# Changing a nanobody against a CHY-type domain-containing protein

Target, a CHY-type domain-containing protein: MDTAGPAVKGLDVTALTQCAHWHSPRDIIAIRHKCCGEYYACISCHEALAGHAPLTWPRAERETKAVLCGKCRHELTIEEYLSCVSVCPGCQAEFNPGCSNHYHLYFEM

Starting nanobody, numbered sequentially along its chain: QVKLEESGGGLVQAGGSLRLSCAASGRTSDILSVGWFRQTPGKERELVAAILIISDFAHYADSVKGRFTISRDNAKSTVYLQMNSLKPEDTAVYYCAAKGLNGSFVYWGPGTQVTVSS

This is the structural model for those sequences.
Amino acid sequence: MDTAGPAVKGLDVTALTQCAHWHSPRDIIAIRHKCCGEYYACISCHEALAGHAPLTWPRAERETKAVLCGKCRHELTIEEYLSCVSVCPGCQAEFNPGCSNHYHLYFEM
Amino acid sequence: QVKLEESGGGLVQAGGSLRLSCAASGRTSDILSVGWFRQTPGKERELVAAILIISDFAHYADSVKGRFTISRDNAKSTVYLQMNSLKPEDTAVYYCAAKGLNGSFVYWGPGTQVTVSS
Repeated sequence: MDTAGPAVKGLDVTALTQCAHWHSPRDIIAIRHKCCGEYYACISCHEALAGHAPLTWPRAERETKAVLCGKCRHELTIEEYLSCVSVCPGCQAEFNPGCSNHYHLYFEM
Repeated sequence: QVKLEESGGGLVQAGGSLRLSCAASGRTSDILSVGWFRQTPGKERELVAAILIISDFAHYADSVKGRFTISRDNAKSTVYLQMNSLKPEDTAVYYCAAKGLNGSFVYWGPGTQVTVSS
């Protein structure tokens, strides 16, 4: 099953959850947004398609499954994702470490 | 920049224990998480254990769960990996890695060899 798990919204989304904005081999993370509960490939995809302002996940909700690894399609909790040193704990795929510059757009830090 | 140095590797008999240390120096206030990775020849590097610095939340690979414990010493900027009940398949070079909040890169230590004899 090449796209098992939740649907991912975005522009030109690949099976690995890359998008028109971020399409390197390590751009394989989708985020479920607090405001709508939907997975988007990146914040710019959400801005382009969602039609509402984003909300961040509060610190108290870090046990929530809100991160999808595009390679293995397992969902990670926010705290698993923040701790993982840019590697999927389920399949060992490498994530783009530069995503840490955008954590504050998704998660209260 | 952050510099990481591992210590505590060596040769140990199966069933034994080792404690690895990862000392961080430099701009350590920016570190979000620290992890231990291991690599055997001919295989890809694998994440073994990781800790989130702001909460001490720890995560483990299934292969080491219940045997390895990651922890840290807040005063010393040091992260530990306690490895108990070691098996020959735990033989590898162990690397400490750190990820910063504002960094585009993961910082890596030079690695320390762990060899578990049967």

Every structure and binding outcome here comes from computation rather than experiment.

## F to E at position 105

What does a negative charge do in the binder's CDR3 loop?

Prediction: The mutant binds much more tightly and becomes the best design so far. F105 only grazes target P97, and E105 has no lasting contact, so direct contacts do not explain the gain. Nearby, binder G103 gains a backbone hydrogen bond to target N101, while binder V106 loses its packing against target V85.

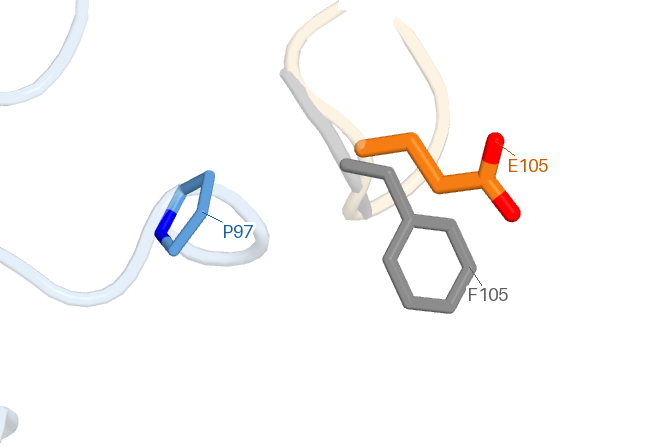
F to E at position 105 near target P97, with the old side chain gray, the new one orange and the target blue. Throughout, dashed lines are the polar contacts of just the one model drawn; the text follows the consensus of the predictions, so the two can differ.

## D to G at position 56

Does this CDR2 side chain matter?

Prediction: Without it, binding is much weaker, so D56 stays. Neither residue holds a contact with the target. Glycine may loosen the loop in this design, but the contacts offer no explanation.

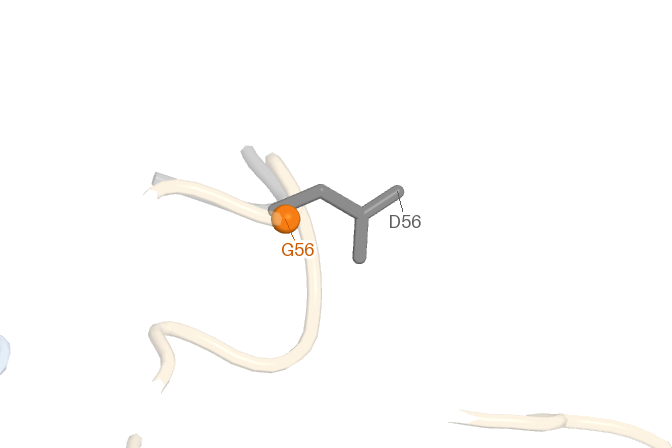
D to G at position 56, with no target residue close enough to draw.

## L to S at position 52, L to I at 101, S to N at 104

How does changing CDR2 and CDR3 together fare?

Prediction: This mutant binds far more weakly and is dropped. Binder L52 rests against target E79, L82 and S83, a helical surface that the smaller serine hardly reaches. That loss plausibly outweighs the new hydrogen bond from binder N104 to target N101. Binder I101 keeps leucine's backbone bond to target S100.

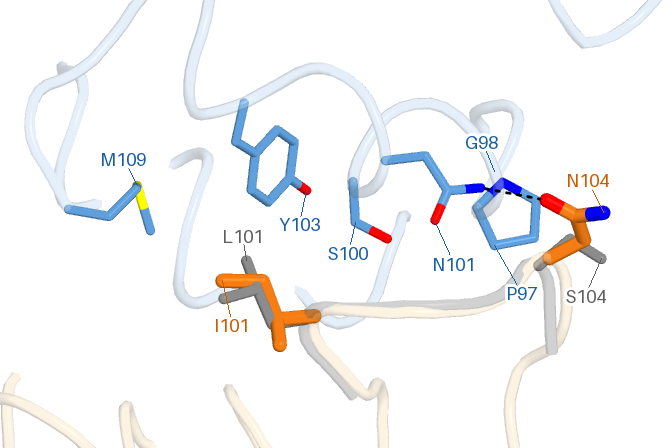
L to I at position 101 and S to N at 104, near target G98, S100 and N101.

## D to G at position 30

Can CDR1 spare this aspartate?

Prediction: Binding is weaker, and the change is set aside. Position 30 stays clear of the target with either residue. Binder L52 loses contact with target E79, so any effect is probably indirect.

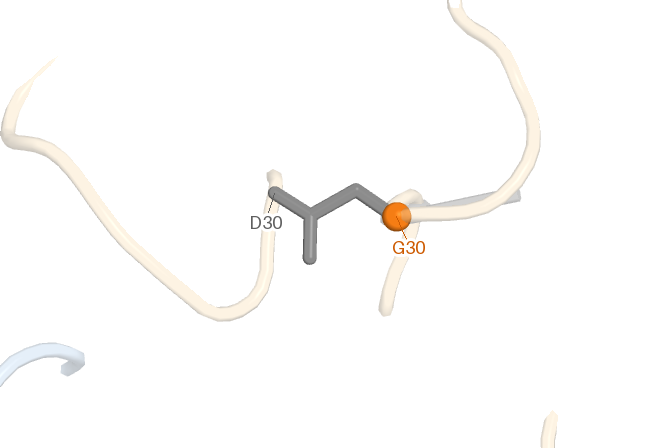
D to G at position 30, with no target residue within drawing range.

## A to G at position 97, A to T at 98, G to A at 103

What comes of swapping small CDR3 residues?

Prediction: The mutant binds more weakly and is not kept. Binder positions 97 and 98 skim target V85 before and after. At binder position 103, the backbone hydrogen bond moves from target N101 to S100, suggesting a shifted loop, though no single change can be blamed.

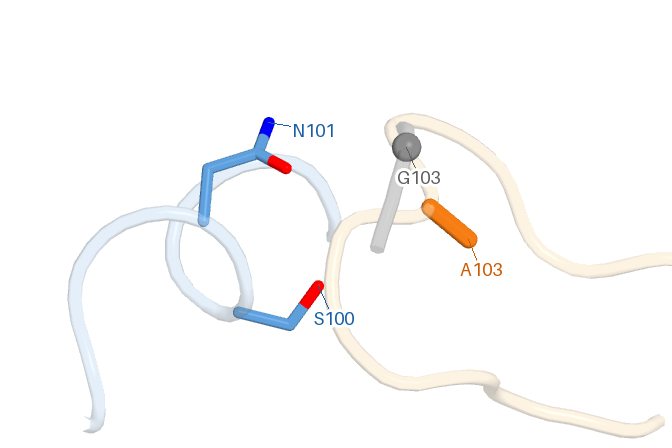
G to A at position 103, beside target S100 and N101.

## I to L at position 54, H to S at 59, K to N at 99

How do a leucine and two smaller polar residues compare?

Prediction: They give weaker binding, and the best design so far stands. Binder K99 lies against target V85 and P97 and hydrogen-bonds to S100 and the P97 backbone. The shorter asparagine keeps V85 and bonds to S86 instead. Binder S59 gives up histidine's packing against target P89, and L54 loses a faint contact with target R62. Reduced reach may be the cost.

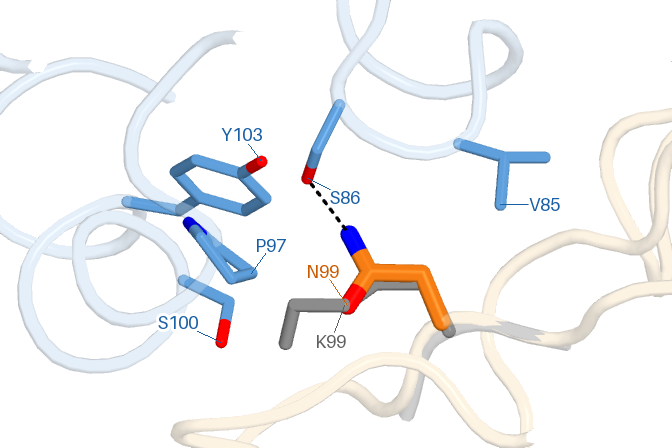
K to N at position 99, among target V85, S86, P97 and S100.

## F to N at position 57

What if a small amide replaces this CDR2 ring?

Prediction: Binding becomes much weaker, so F57 remains. The ring spreads across target E79, E80 and S83, whereas asparagine reaches only E79. Binder N57 and S55 gain hydrogen bonds to that glutamate, but these apparently cannot replace broad coverage of the helix.

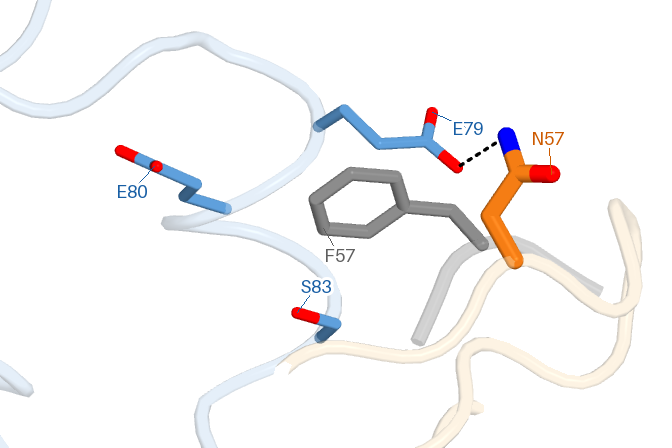
F to N at position 57, facing target E79, E80 and S83.

## S to A at position 33, L to F at 52, L to Q at 101

What follows from one change in each CDR?

Prediction: The mutant binds far more weakly and is discarded. It cannot be placed reliably on the target, so its contacts are unknown. Binder S33 and L52 originally share target S83, where a ring might crowd the fit, and L101 bonds to target S100 through its backbone.

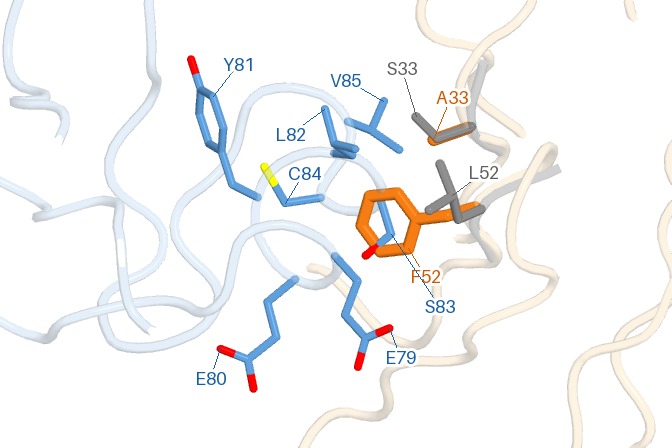
L to F at position 52 and S to A at 33, laid onto the earlier design's pose near target L82 and S83.

## F to I at position 57, A to P at 97, L to M at 101

How does this set of nonpolar replacements fare?

Prediction: Much weaker binding rules it out. No dependable binding arrangement emerges. Isoleucine removes the ring covering target E79, E80 and S83, and proline could distort the base of CDR3, but neither effect can be separated from the methionine's.

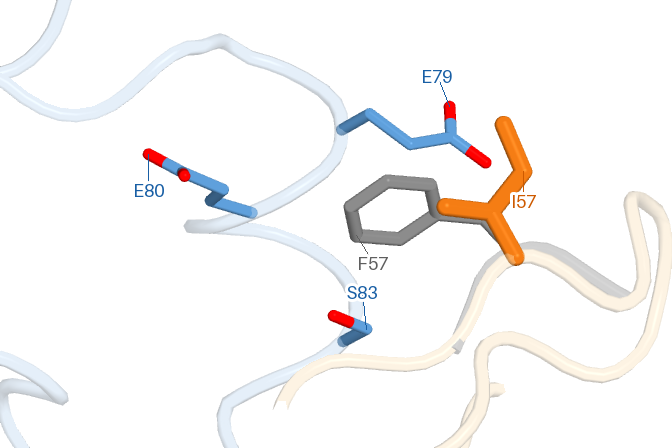
F to I at position 57, with target E79, E80 and S83.

## H to A at position 59, G to S at 100, L to P at 101

What happens with a shorter CDR2 side chain and a stiffer CDR3?

Prediction: This mutant binds more weakly and is left behind. Proline has no backbone NH to donate, and binder position 101 loses its hydrogen bond to target S100. Binder position 100 remains marginal. Binder A59 leaves target P89, although framework L47 picks up that contact.

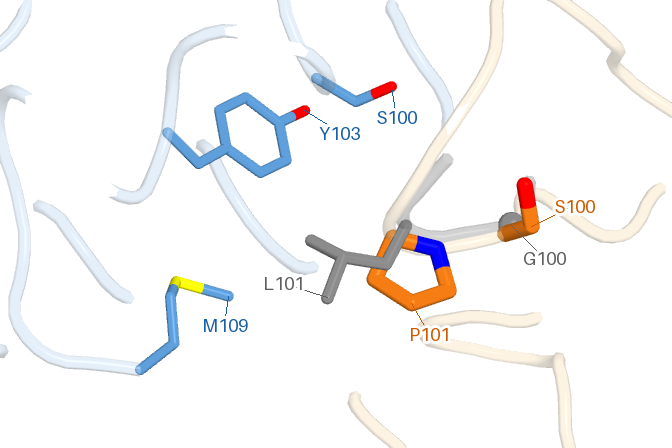
L to P at position 101 and G to S at 100, near target S100 and Y103.

## A to T at position 50, F to Y at 57, V to A at 106

What do two added hydroxyls and a trimmed valine do?

Prediction: Binding is about the same, so the best design so far is retained. Binder Y57 covers the same residues as phenylalanine, consistent with the ring being what matters. Binder T50 adds hydrogen bonding to target S83, and E105 forms a salt bridge with target R26, but A106 loses valine's packing against target P97. Gains and losses may cancel.

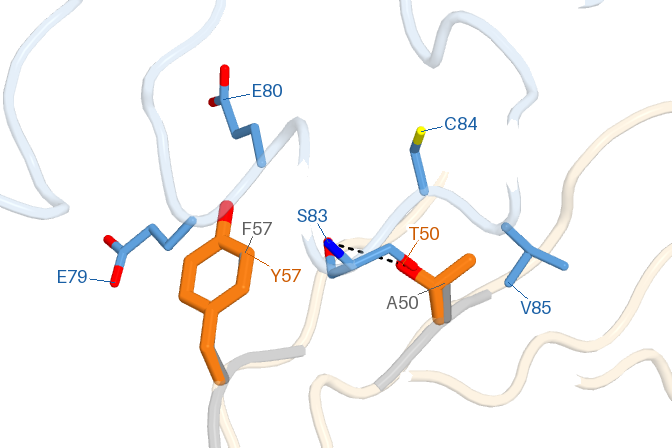
F to Y at position 57 and A to T at 50, near target E79, E80, S83 and C84.

## D to G at position 30, I to E at 54, K to H at 99

How does redistributing charge across the loops work out?

Prediction: The mutant binds more tightly, and all three changes carry forward. Where binder I54 only brushes target R62, E54 forms salt bridges with R59 and R62. This charge pairing is the likeliest benefit, though it is not tested alone. Binder H99 preserves lysine's packing against target V85 and P97 but loses the bond to S100. G30, unfavorable by itself earlier, still sits off the interface.

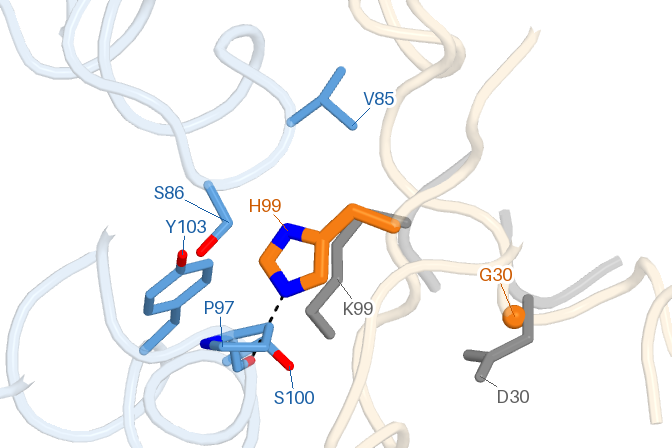
K to H at position 99 and D to G at 30, with target V85, P97 and S100.

## L to W at position 52, E to F at 105, V to F at 106

What is the effect of three aromatic side chains?

Prediction: The mutant binds much more weakly and goes no further. Its position on the target is uncertain. Larger rings may not fit where binder L52 meets target L82 and S83, or where V106 meets V85 and P97. The mutant also undoes the favorable change at 105.

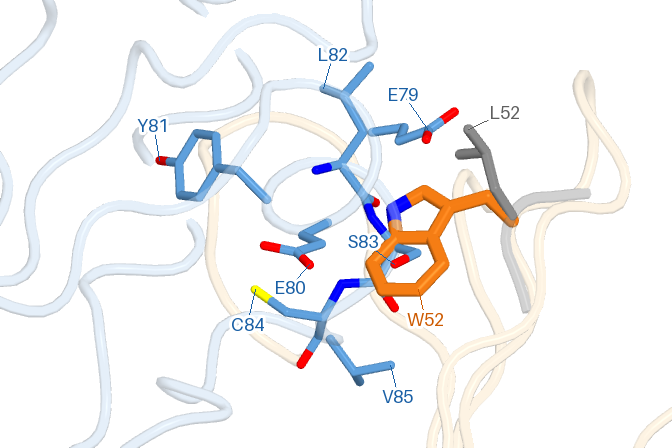
L to W at position 52, laid onto the earlier design's pose near target L82 and S83.

## A to T at position 58, G to D at 100, S to A at 104

What do these modest CDR2 and CDR3 swaps achieve?

Prediction: Binding is tighter, making this the best design so far. Binder S104 only skims target P97 and G98, while A104 settles against G98 with a backbone-to-backbone hydrogen bond. Binder D100 loses glycine's bond to target S100, but H99 gains one, and binder S33 bonds to the target's L82 backbone. Position 58 stays out of contact. The combination may seat CDR3 better.

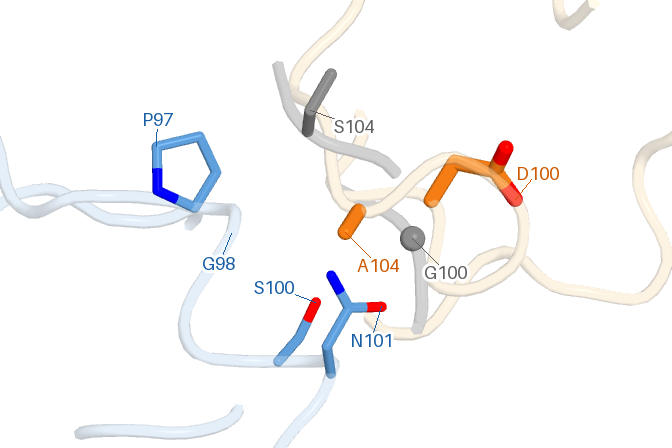
S to A at position 104 and G to D at 100, near target G98 and S100.

## S to N at position 33, E to I at 54, H to K at 99

What if two original residues return alongside a CDR1 change?

Prediction: Far weaker binding results, and the mutant is rejected. Binder I54 cannot form salt bridges with target R59 and R62, and K99 lacks histidine's packing against target V85 and Y103. Binder N33 keeps serine's contacts and adds V85. The result fits a role for the charge pairing without isolating it.

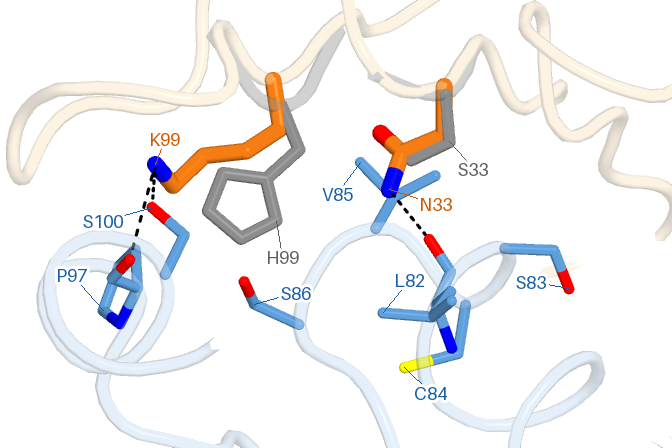
H to K at position 99 and S to N at 33, near target L82, V85 and P97.

## L to S at position 52, E to W at 54, V to Y at 106

How does one smaller residue combine with two larger ones?

Prediction: The mutant binds much more weakly and is not adopted. Binder S52 surrenders the packing against target L82 and S83, and W54 abandons the target's arginines. These losses seem to outweigh new hydrogen bonds from binder Y106 to the target's V85 and S86 backbone, and a salt bridge between binder R45 and target E94.

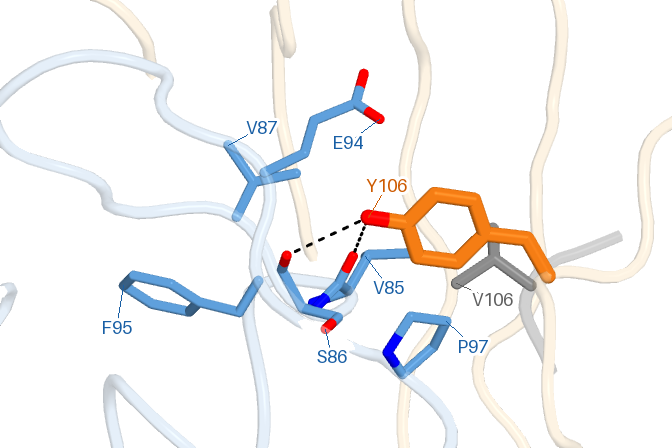
V to Y at position 106, beside target V85, S86 and P97.

## S to D at position 29, D to G at 56, N to H at 102

Does a swap in each CDR shift the balance?

Prediction: Binding is essentially unchanged, and none of the changes is kept. These positions make no sustained target contact before or after. The glycine at 56 was very costly earlier, so its effect appears to depend on the surrounding sequence.

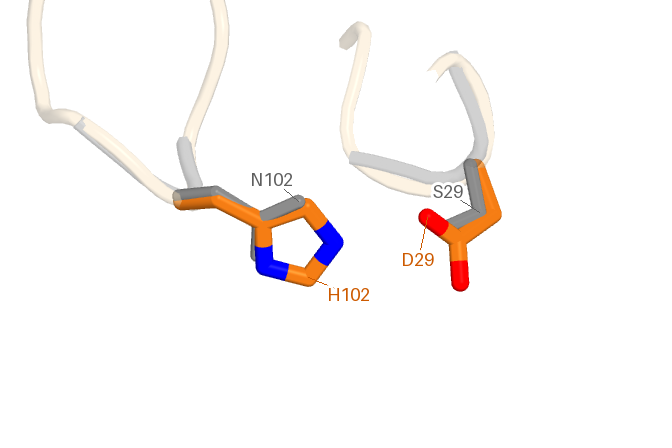
S to D at position 29 and N to H at 102, with no target residue near enough to show.

## G to N at position 35, A to I at 97, L to M at 101

What happens when two small residues grow and a leucine becomes methionine?

Prediction: Binding is far weaker, so the best design so far holds. No reliable complex is modelled. Binder G35 and A97 lie at the edge of target V85, and L101 lightly meets target S100 and Y103. Added bulk near V85 could disturb the interface or the nanobody's own packing.

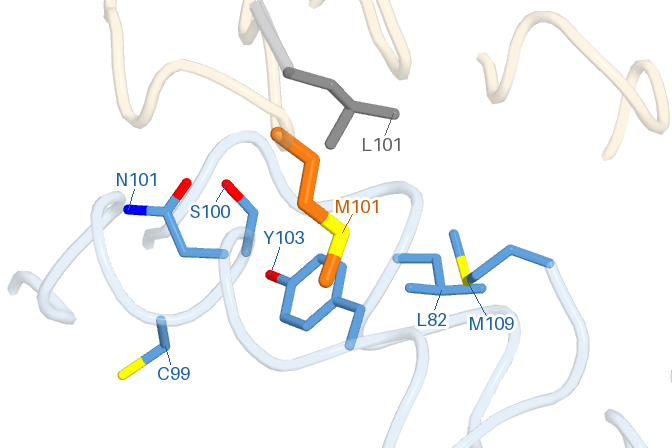
L to M at position 101, laid onto the earlier design's pose near target S100 and Y103.

## S to P at position 33, A to T at 50, V to L at 106

How do slightly larger side chains fare in all three loops?

Prediction: This mutant binds much more weakly and is passed over. Binder P33 touches more of the target but loses serine's hydrogen bond to the L82 backbone. Binder T50 and L106 add contacts around target S83, V85 and S86, while H99 loses V85 and Y103, and L32 loses Y103. The newcomers may displace better-fitting neighbors.

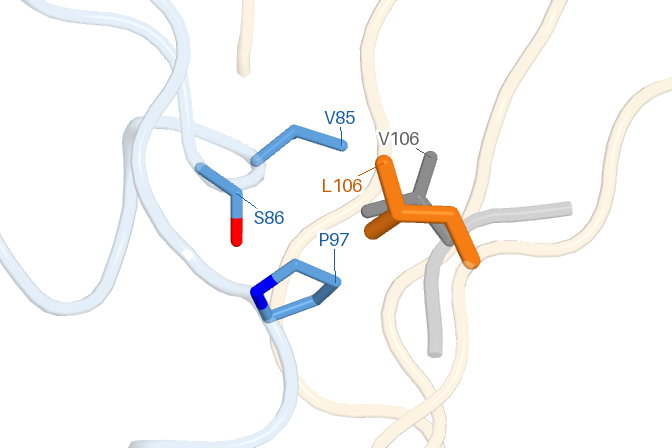
V to L at position 106, against target V85, S86 and P97.

## What this target wants from a binder

The best design overall is the mutant that introduces T58, D100 and A104, on top of G30, E54, H99 and E105. It is predicted to bind much more tightly than the starting nanobody, with a confidently modelled interface.

Final sequence: QVKLEESGGGLVQAGGSLRLSCAASGRTSGILSVGWFRQTPGKERELVAAILIESDFTHYADSVKGRFTISRDNAKSTVYLQMNSLKPEDTAVYYCAAHDLNGAEVYWGPGTQVTVSS

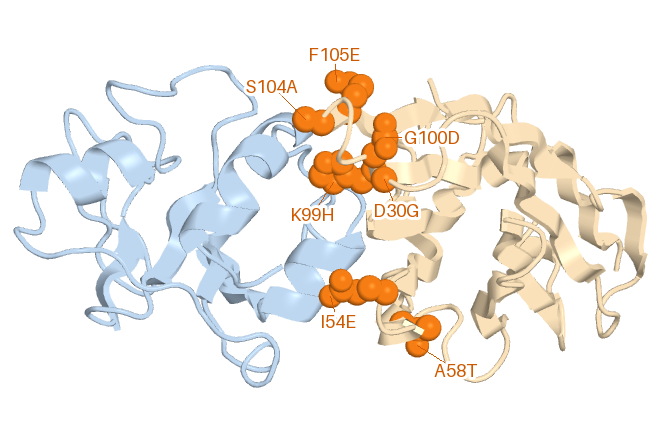
The final complex, with the target pale blue, the binder pale orange and side chains that differ from the start as orange spheres.

Along the target's helix from E79 to S83, the predictions favor an aromatic ring at binder position 57, leucine at 52 and serine at 33. Opposite target R59 and R62, they favor glutamate at 54. In CDR3, they favor histidine at 99 and valine at 106 against target V85 and P97, alanine at 104 against G98, and glutamate over phenylalanine at 105. Binder L32, F37, E46, L47 and H59 complete the interface, meeting target L82, V85, V87, P89, Q92 and Y103.

The predictions argue against trading the ring at 57 for a small polar group, resizing L52, shortening H59, adding bulk at 35 and 97, or placing proline at 33, 97 or 101. Most of these preferences come from combined changes, so they are less certain than the single-change results at 57 and 105.